Side-chain replacements in a minibinder against Katanobacteria acylphosphatase

Target, acylphosphatase from Katanobacteria (possibly a single domain of the protein): MKCVKCIVSGKVQGVGFRWSVKHEADTLKIKGYAENLSDGSVEILACGDNGNIEKIMEWLNKGGPMFAKIGNVRLHEVSLDQMPDTFETR

Starting binder: DLLKYFIEYLKVQKRIKIIKKEIKEAKASSGSNAKRKIRDLREALREFRNVLRELRRKMREAAAAA

Predicted complex (target, then binder):
């Protein structure tokens, strides 16, 4: 079990990206959120099994959903006091 | 590739049906976060409808290039 936070830039708002991330996360039992930021990027918190975190990050590196244009993914591992119960879109 | 776009079109249509069901359920629940959840789901619906429009355009382009 680990948690990562990443900032995804590119054409990622207005194209169903957050909901596509939620769909992948739910399939992989990953909890957290996908949130639109004011600068046009999306912040993703992903908590789950290490192998499944690798799978969702691989999916993002391959371009994510067909209609998103991912420019940059910055991530780092985080520690949380309280684990999320669900994956939300914000 | 026409087949790739068509498969994605079907997936997005199915996702739209699920979102419509989630909106209906959120309206029935009256939870403290129901208004925000409905707003977010309606935004998702709008975005996926735009995706369907783009997929139809790409399918037309792929058919024309053949």
């Amino acid at each position: 079990m680990k948690c990562v936070k990443c900032i995804v830039s590119g054409k990622v708002q207005g194209v169903g990206f957050r909901w596509s991330v939620k769909h992948e996360a739910d399939t992989l039992k990953i909890k957290g959120y996908a949130e639109n930021l004011s600068d046009g990027s999306v912040e993703i918190l992903a908590c789950g099994d290490n192998g499944n975190i690798e799978k969702i990050m691989e999916w993002l590196n391959k371009g994510g959903p067909m209609f998103a244009k991912i420019g940059n993914v910055r991530l780092h591992e985080v520690s949380l006091d309280q684990m999320p119960d669900t994956f939300e879109t914000r | 590739d026409l087949l790739k776009y068509f498969i994605e079109y079907l997936k997005v249509q199915k996702r739209i049906k699920i979102i419509k069901k989630e909106i209906k359920e959120a309206k029935a629940s009256s939870g403290s976060n129901a208004k925000r959840k409905i707003r977010d789901l309606r935004e998702a619906l709008r975005e996926f409808r735009n995706v369907l429009r783009e997929l139809r355009r790409k399918m037309r382009e792929a058919a024309a290039a053949a």

All structures and binding outcomes described here were predicted by computer, and none was measured.

The first variant combined Lys4→Arg in the binder's first helix with Val51→Ile in its second, and predicted binding was essentially unchanged. Lys4 had rested against target Met66, which arginine only grazed. The larger Ile51 kept valine's contact with target Phe67 and also reached target Val15, while binder Glu47 lost its hydrogen bond to the Val15 backbone. These small gains and losses may have cancelled, and the starting design remained the current lead.

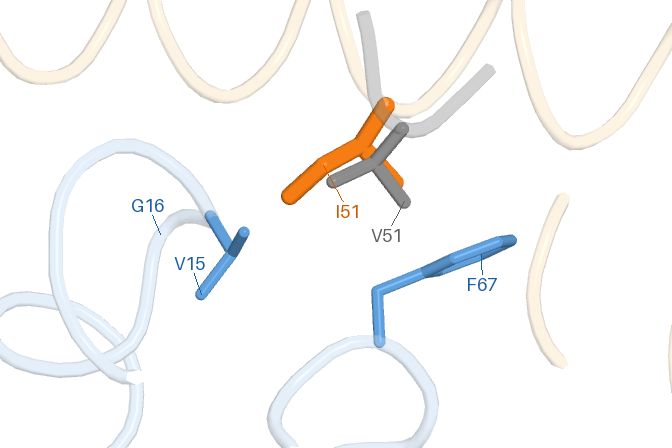
Val51→Ile near target Val15, Gly16 and Phe67, with the old side chain in gray, the new one in orange and target residues in blue. Only one of the repeated predictions is pictured each time, with dashes for its possible hydrogen bonds; the description keeps to bonds found in a majority of the models.

Lys11→Gln and Arg15→Phe, both in the first helix, made predicted binding much stronger. Neither original residue had held a steady contact with the target, nor did Gln11, but Phe15 lay against target Trp19 and Phe67. Binder Ile18 and Ile19 also gained contact with that tryptophan, and Ile7 took over from Lys4 and Tyr5 at target Met66. Glu47 lost its bond to the target Val15 backbone. An aromatic ring probably suited this nonpolar surface better than a charged chain, although the replacements were not tested separately. This variant became the current lead.

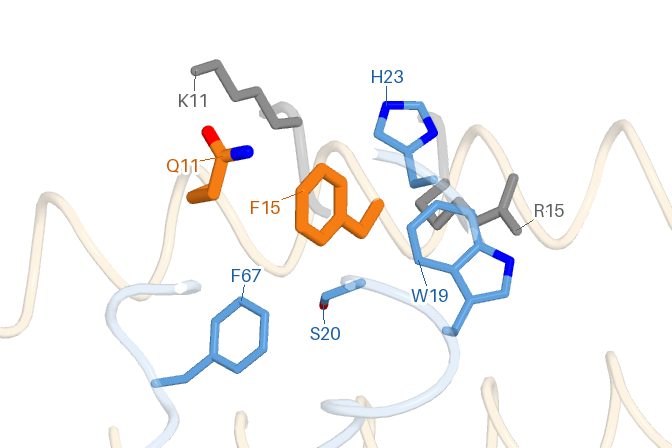
Arg15→Phe and Lys11→Gln, shown with target Trp19, Ser20, His23 and Phe67.

With Phe15→Leu and the second-helix replacement Ala44→Gly, predicted binding was much weaker. Leucine retained contact with target Phe67 but not Trp19, and glycine, lacking alanine's methyl group, scarcely met that tryptophan. Binder Ile7 also lost target Met66. Uncovering Trp19 from both helices was a plausible cause, and glycine may additionally have destabilized its helix. Neither replacement was kept.

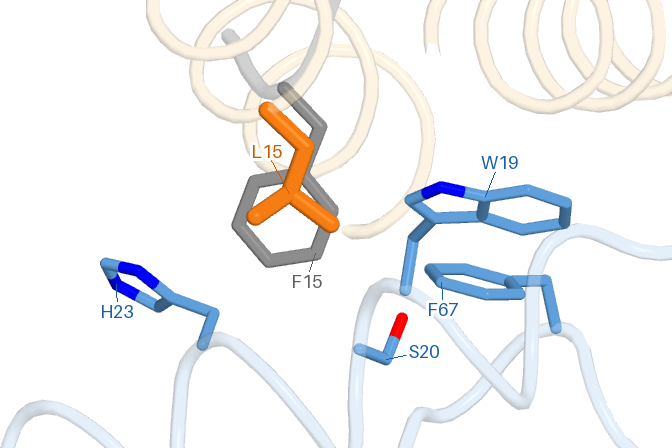
Phe15→Leu beside target Trp19, Ser20, His23 and Phe67.

Lys4→Leu with Phe48→Leu left predicted binding about the same. Binder position 4 stayed at the fringe of target Met66. In the second helix, Phe48 had covered target Gly16, Trp19 and Phe67, and leucine kept all but the tryptophan. Binder Gln11 meanwhile settled against target Met66 and Phe67 and hydrogen-bonded to the Met66 backbone, perhaps compensating. The current lead was retained.

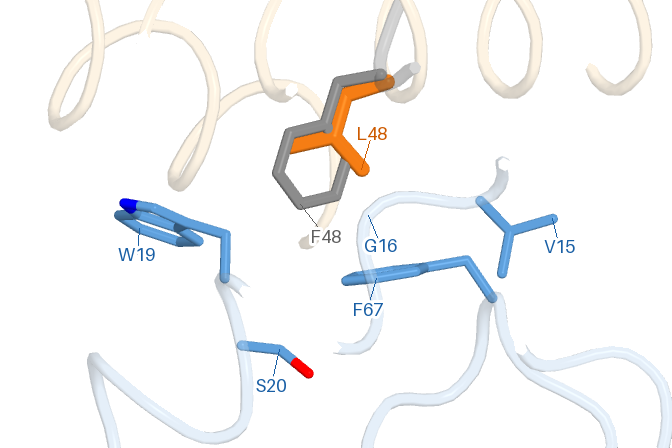
Phe48→Leu among target Val15, Gly16, Trp19, Ser20 and Phe67.

Pairing Phe15→Leu with Phe48→Glu gave much weaker predicted binding, and the binder could no longer be placed reliably on the target. Both phenylalanines had contacted target Trp19 and Phe67. The new contacts were unknown, but removing both rings and introducing a carboxylate at a nonpolar site would be expected to be costly. The variant was discarded.

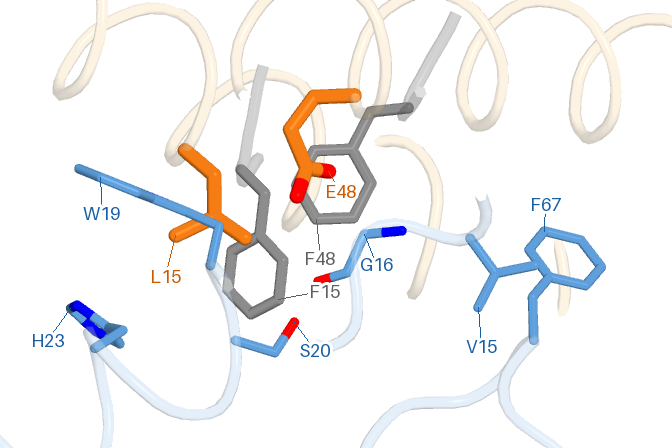
Phe48→Glu and Phe15→Leu, with target Val15, Gly16, Trp19, Ser20, His23 and Phe67.

Predicted binding weakened with Lys4→His and Glu47→Gln. Histidine, like lysine, only brushed target Met66. In the second helix, Gln47 preserved glutamate's contacts with target Gly14 and Gly16, including the hydrogen bond to the Gly16 backbone, but the neutral amide could not form the salt bridge to target Arg18. Binder Glu43 lost its bridge to the same arginine. Lost charge pairing seemed the likeliest explanation, and the current lead stood.

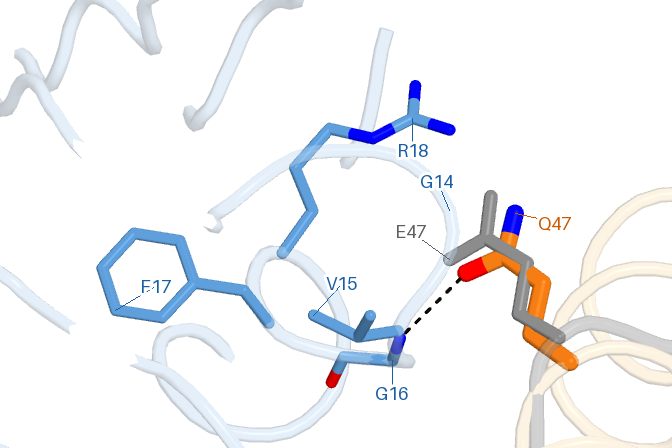
Glu47→Gln beside the target segment from Gly14 to Arg18.

The variant carrying Phe15→Trp and Phe48→Tyr was predicted to bind much more weakly. Binder Trp15 contacted target Trp19 and His23 but gave up Phe67. Tyr48 kept the earlier contacts and added hydrogen bonds to target Ser20 and the Gly16 backbone. Binder Leu41 gained target Trp19, while Ile7 lost Met66. The larger rings may have fitted the shared surface poorly despite the added bonds, and both were dropped.

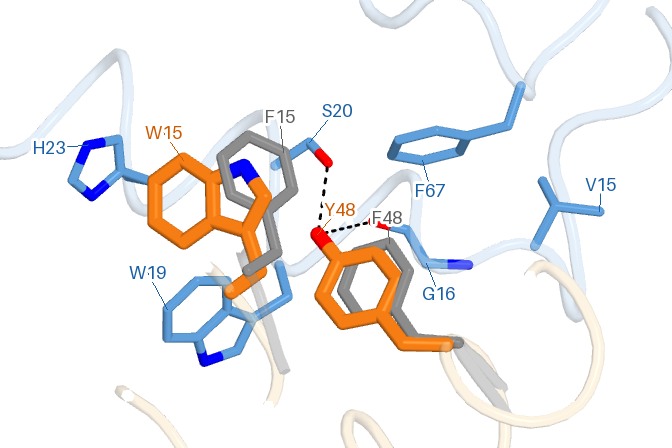
Phe48→Tyr and Phe15→Trp around target Gly16, Trp19, Ser20, His23 and Phe67.

Phe15→Gln and Ile18→Leu, about a turn apart in the first helix, also weakened predicted binding greatly. Glutamine still met target Trp19 but no longer Phe67, and Leu18 lost the steady contact that isoleucine had made with Trp19. A polar chain and a differently branched neighbour apparently covered the aromatic patch less well. The current lead was unchanged.

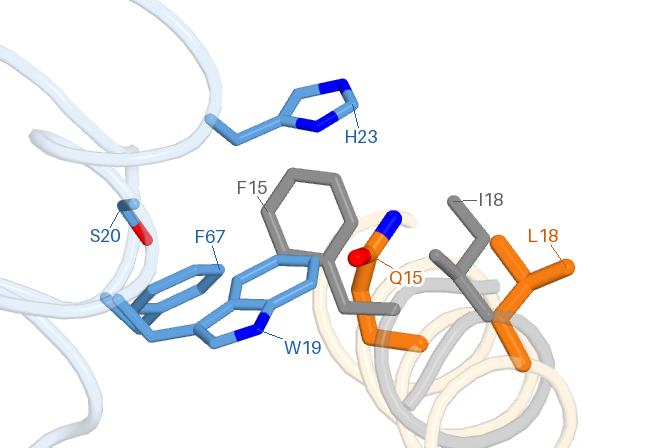
Phe15→Gln and Ile18→Leu near target Trp19, Ser20, His23 and Phe67.

Weaker predicted binding followed Leu41→Val and Phe48→Met in the second helix. Leu41 had skimmed target Trp19, and the shorter valine made no steady target contact. Met48 kept target Gly16 and Phe67 but lost Trp19, while binder Phe15 gained target His23. Leu48 had lost the same contact without a net penalty, so methionine's flexibility, the valine or the absence of compensating Gln11 contacts may have mattered. Neither replacement was adopted.

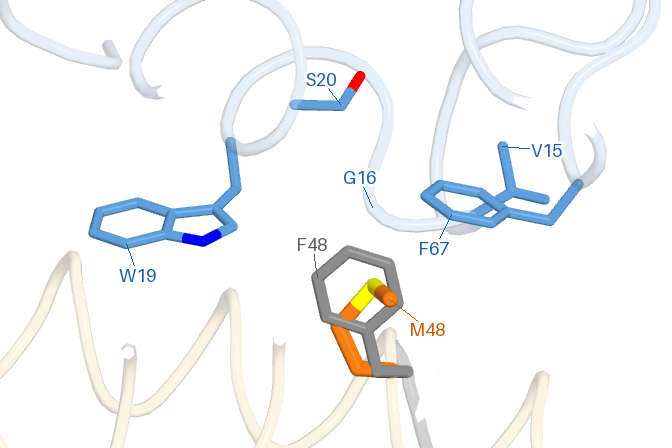
Phe48→Met with target Val15, Gly16, Trp19, Ser20 and Phe67.

For Ile18→Val together with Glu47→Gln, predicted binding was much weaker. Binder Val18 still contacted target Trp19. Gln47 kept target Gly14 and the hydrogen bond to the Gly16 backbone, but lost its close fit against Gly16 and the salt bridge to Arg18. New contacts from binder Glu8 to the target Phe67 backbone and from Phe15 to target His23 did not compensate. The result again suggested a need for negative charge at position 47, though the smaller valine may have contributed. The variant was rejected.

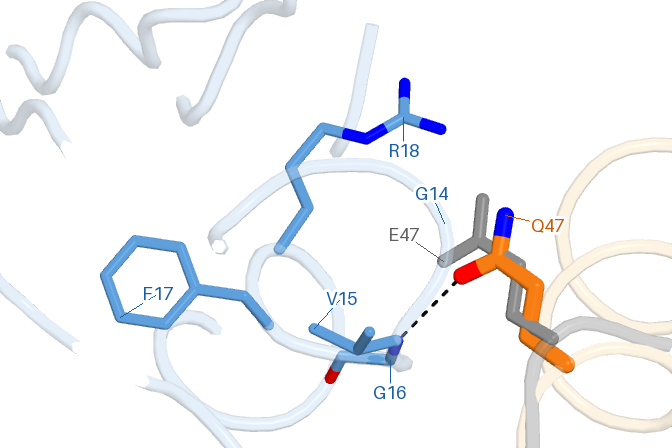
Glu47→Gln next to target Gly14, Val15, Gly16, Phe17 and Arg18.

Ile19→Val in the first helix and Val51→Gln in the second yielded weaker predicted binding. Binder Val19 met target Trp19 as isoleucine had. Gln51 stayed against target Val15 and added a hydrogen bond to the Phe67 backbone, and binder Gln11 engaged target Met66 and Phe67. The contacts did not explain the decline, although partly burying a polar amide could have carried a cost. The current lead was kept.

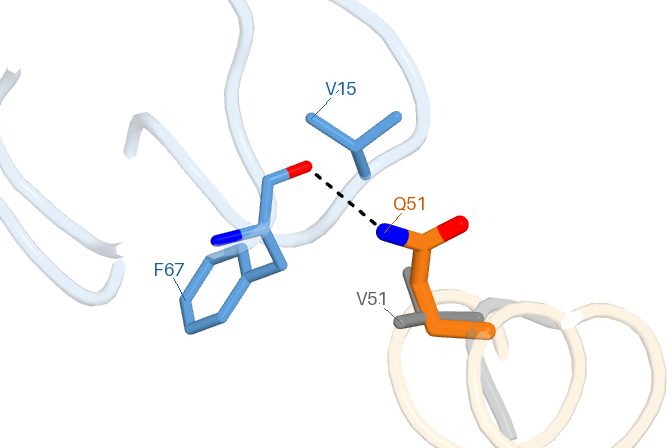
Val51→Gln with target Val15 and Phe67.

Glu8→Met with Ile19→Val, both in the first helix, strengthened predicted binding. Glu8 had lain against target Met66 and Phe67, whereas methionine contacted only Met66, and binder Val19 remained on target Trp19. Binder Gln11 gained a hydrogen bond to the Met66 backbone and contact with Phe67, and binder Glu22 hydrogen-bonded to Trp19. Removing a charge from beside nonpolar side chains may have helped. Since Val19 was tolerated here, Gln51 seemed the likelier liability in the preceding variant. Both replacements entered the current lead.

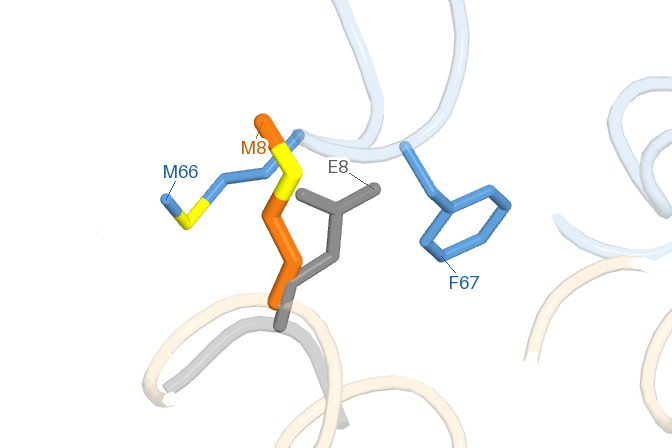
Glu8→Met beside target Met66 and Phe67.

Predicted binding became much weaker with Ile7→Val and Phe15→Glu. Val7 kept contact with target Met66, but of the residues that Phe15 had covered, target Trp19, His23 and Phe67, glutamate retained only Phe67. The hydrogen bonds from binder Gln11 and Glu22 disappeared, and binder Lys58 approached the like-charged target Lys11. Binder Leu41 reached target Trp19 and Glu47 bonded to the target Val15 backbone, but these gains were probably outweighed by a charge on the aromatic patch. The variant was set aside.

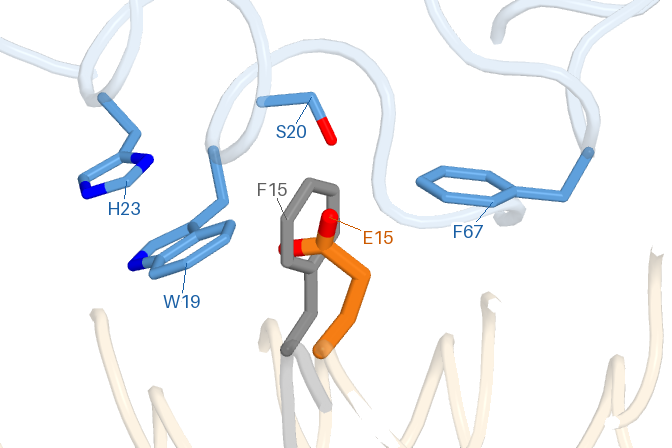
Phe15→Glu facing target Trp19, Ser20, His23 and Phe67.

Phe15→Tyr and the second-helix replacement Asp40→Asn gave stronger predicted binding. Tyrosine lost target His23 but preserved the ring's contacts with Trp19 and Phe67. Asp40 had been only marginally in contact with target Thr89, whereas asparagine, whose amide can donate hydrogen bonds, bonded to the backbone of that strand residue. Binder Val51 also regained target Phe67. The gain could not be assigned to either replacement alone, and the pair was carried into the current lead.

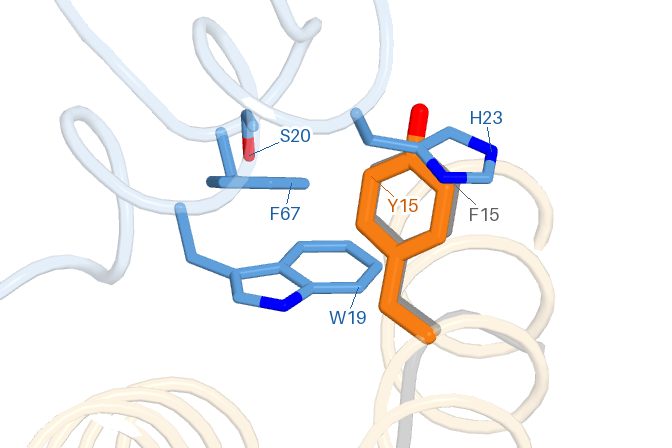
Phe15→Tyr alongside target Trp19, Ser20, His23 and Phe67.

When Val19→Ile was combined with Glu47→Lys, predicted binding was much weaker and no dependable binding arrangement emerged. Isoleucine at binder position 19 had contacted target Trp19 in earlier leads, making the charge reversal the more likely cause. Glu47 had lain along target Gly14 and Val15, bonded to the Gly16 backbone and paired with Arg18, which would be expected to repel lysine. Neither replacement was retained.

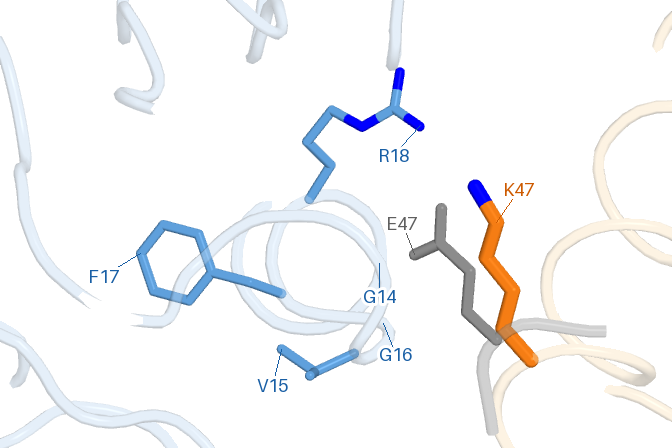
Glu47→Lys by target Gly14, Val15, Gly16, Phe17 and Arg18.

Ile7→Leu and Glu22→Gln in the first helix made predicted binding stronger. Leucine maintained the contact with target Met66. Gln22 kept glutamate's hydrogen bond to target Trp19 and also lay against it, perhaps because a neutral amide is easier to shield from water. Binder Asn40 added a bond to the target Thr89 side chain, while Val51 lost target Phe67. This variant became the current lead.

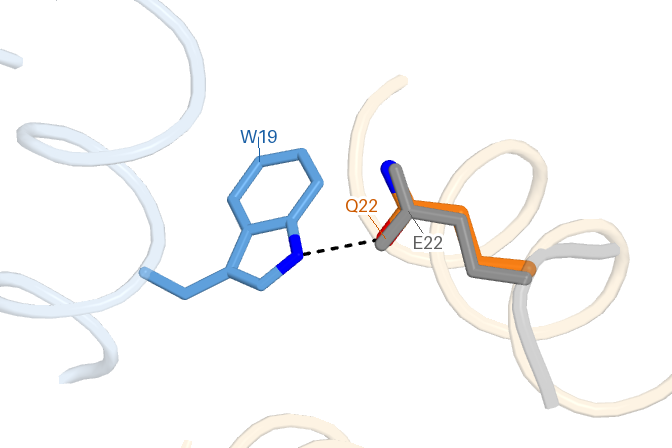
Glu22→Gln next to target Trp19.

Much weaker binding was predicted for Tyr15→Glu with Glu54→Tyr. Glu15 kept target Phe67 but lost Trp19. In the second helix, Glu54 had been just within reach of target Lys11, and tyrosine found no steady partner. Binder Leu7 and Gln11 both lost target Met66, although Glu47 gained a bond to the target Val15 backbone. As before, glutamate appeared a poor substitute for the ring, and the current lead stood.

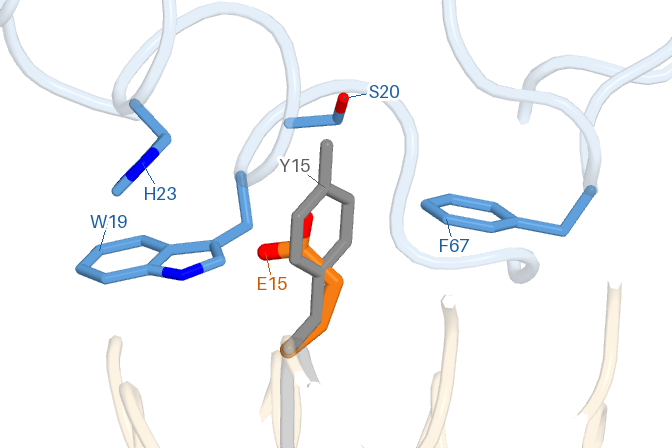
Tyr15→Glu with target Trp19, Ser20, His23 and Phe67.

Tyr15→Arg with Arg56→Glu likewise left predicted binding much weaker. Second-helix position 56 had no steady target contact in either form. Arg15 still reached target Trp19 and Phe67, but binder Leu7 lost target Met66, Gln11 lost its bond to that residue's backbone, and Asn40 lost its bond to the target Thr89 side chain. A flexible, charged chain may have seated the binder less well than a ring. The variant was not kept.

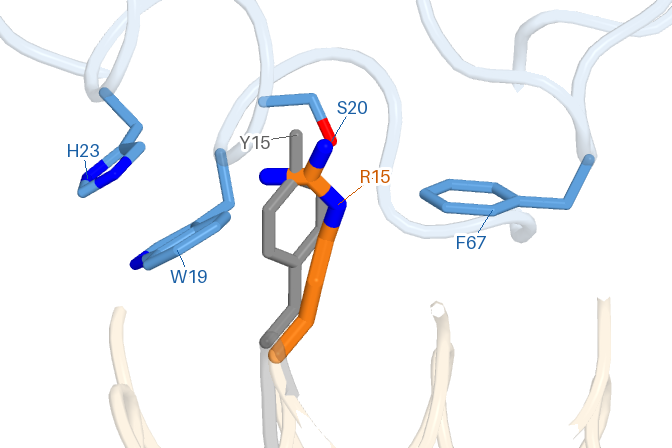
Tyr15→Arg near target Trp19, Ser20, His23 and Phe67.

The best design overall carried Ile7→Leu, Glu8→Met, Lys11→Gln, Arg15→Tyr, Ile19→Val, Glu22→Gln and Asp40→Asn. Its interface was modelled with confidence, and its predicted binding was much stronger than that of the starting design.

Final binder: DLLKYFLMYLQVQKYIKIVKKQIKEAKASSGSNAKRKIRNLREALREFRNVLRELRRKMREAAAAA

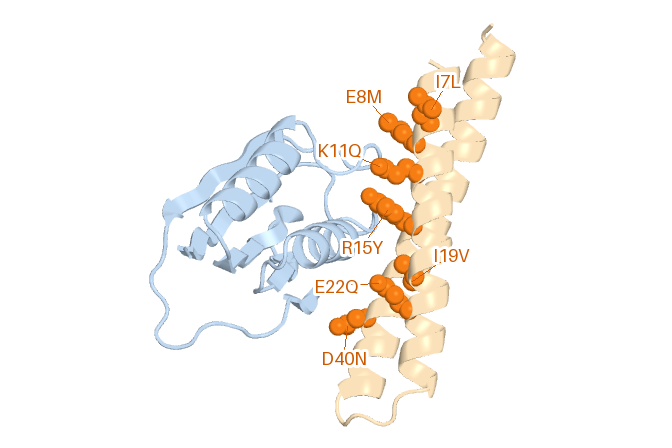
The whole final complex, with the target in pale blue, the binder in pale orange and side chains that differ from the start as orange spheres.

Although replacements were always tested in pairs, the predictions consistently favored covering target Trp19 and Phe67 with phenylalanine or tyrosine at binder position 15. Variants with leucine, glutamine, glutamate, arginine or tryptophan there fared much worse. Phe48 covered the same patch from the second helix, where leucine was tolerated but variants with methionine, tyrosine or glutamate lost ground. Binder Ile18, Val19, Gln22 and Ala44 completed the surroundings of the target tryptophan.

The other favored feature was negative charge facing target Arg18, supplied by binder Glu43 and Glu47, with Glu47 also bonding to the target Gly16 backbone. Around these sites, the predictions favored nonpolar residues at binder positions 7 and 8 against target Met66, valine or isoleucine at 51 against target Val15, and neutral amides at 11 and 40 for the target Met66 backbone and Thr89. They argued against placing charge on the aromatic patch, uncovering target Trp19, and neutralizing or reversing binder Glu47.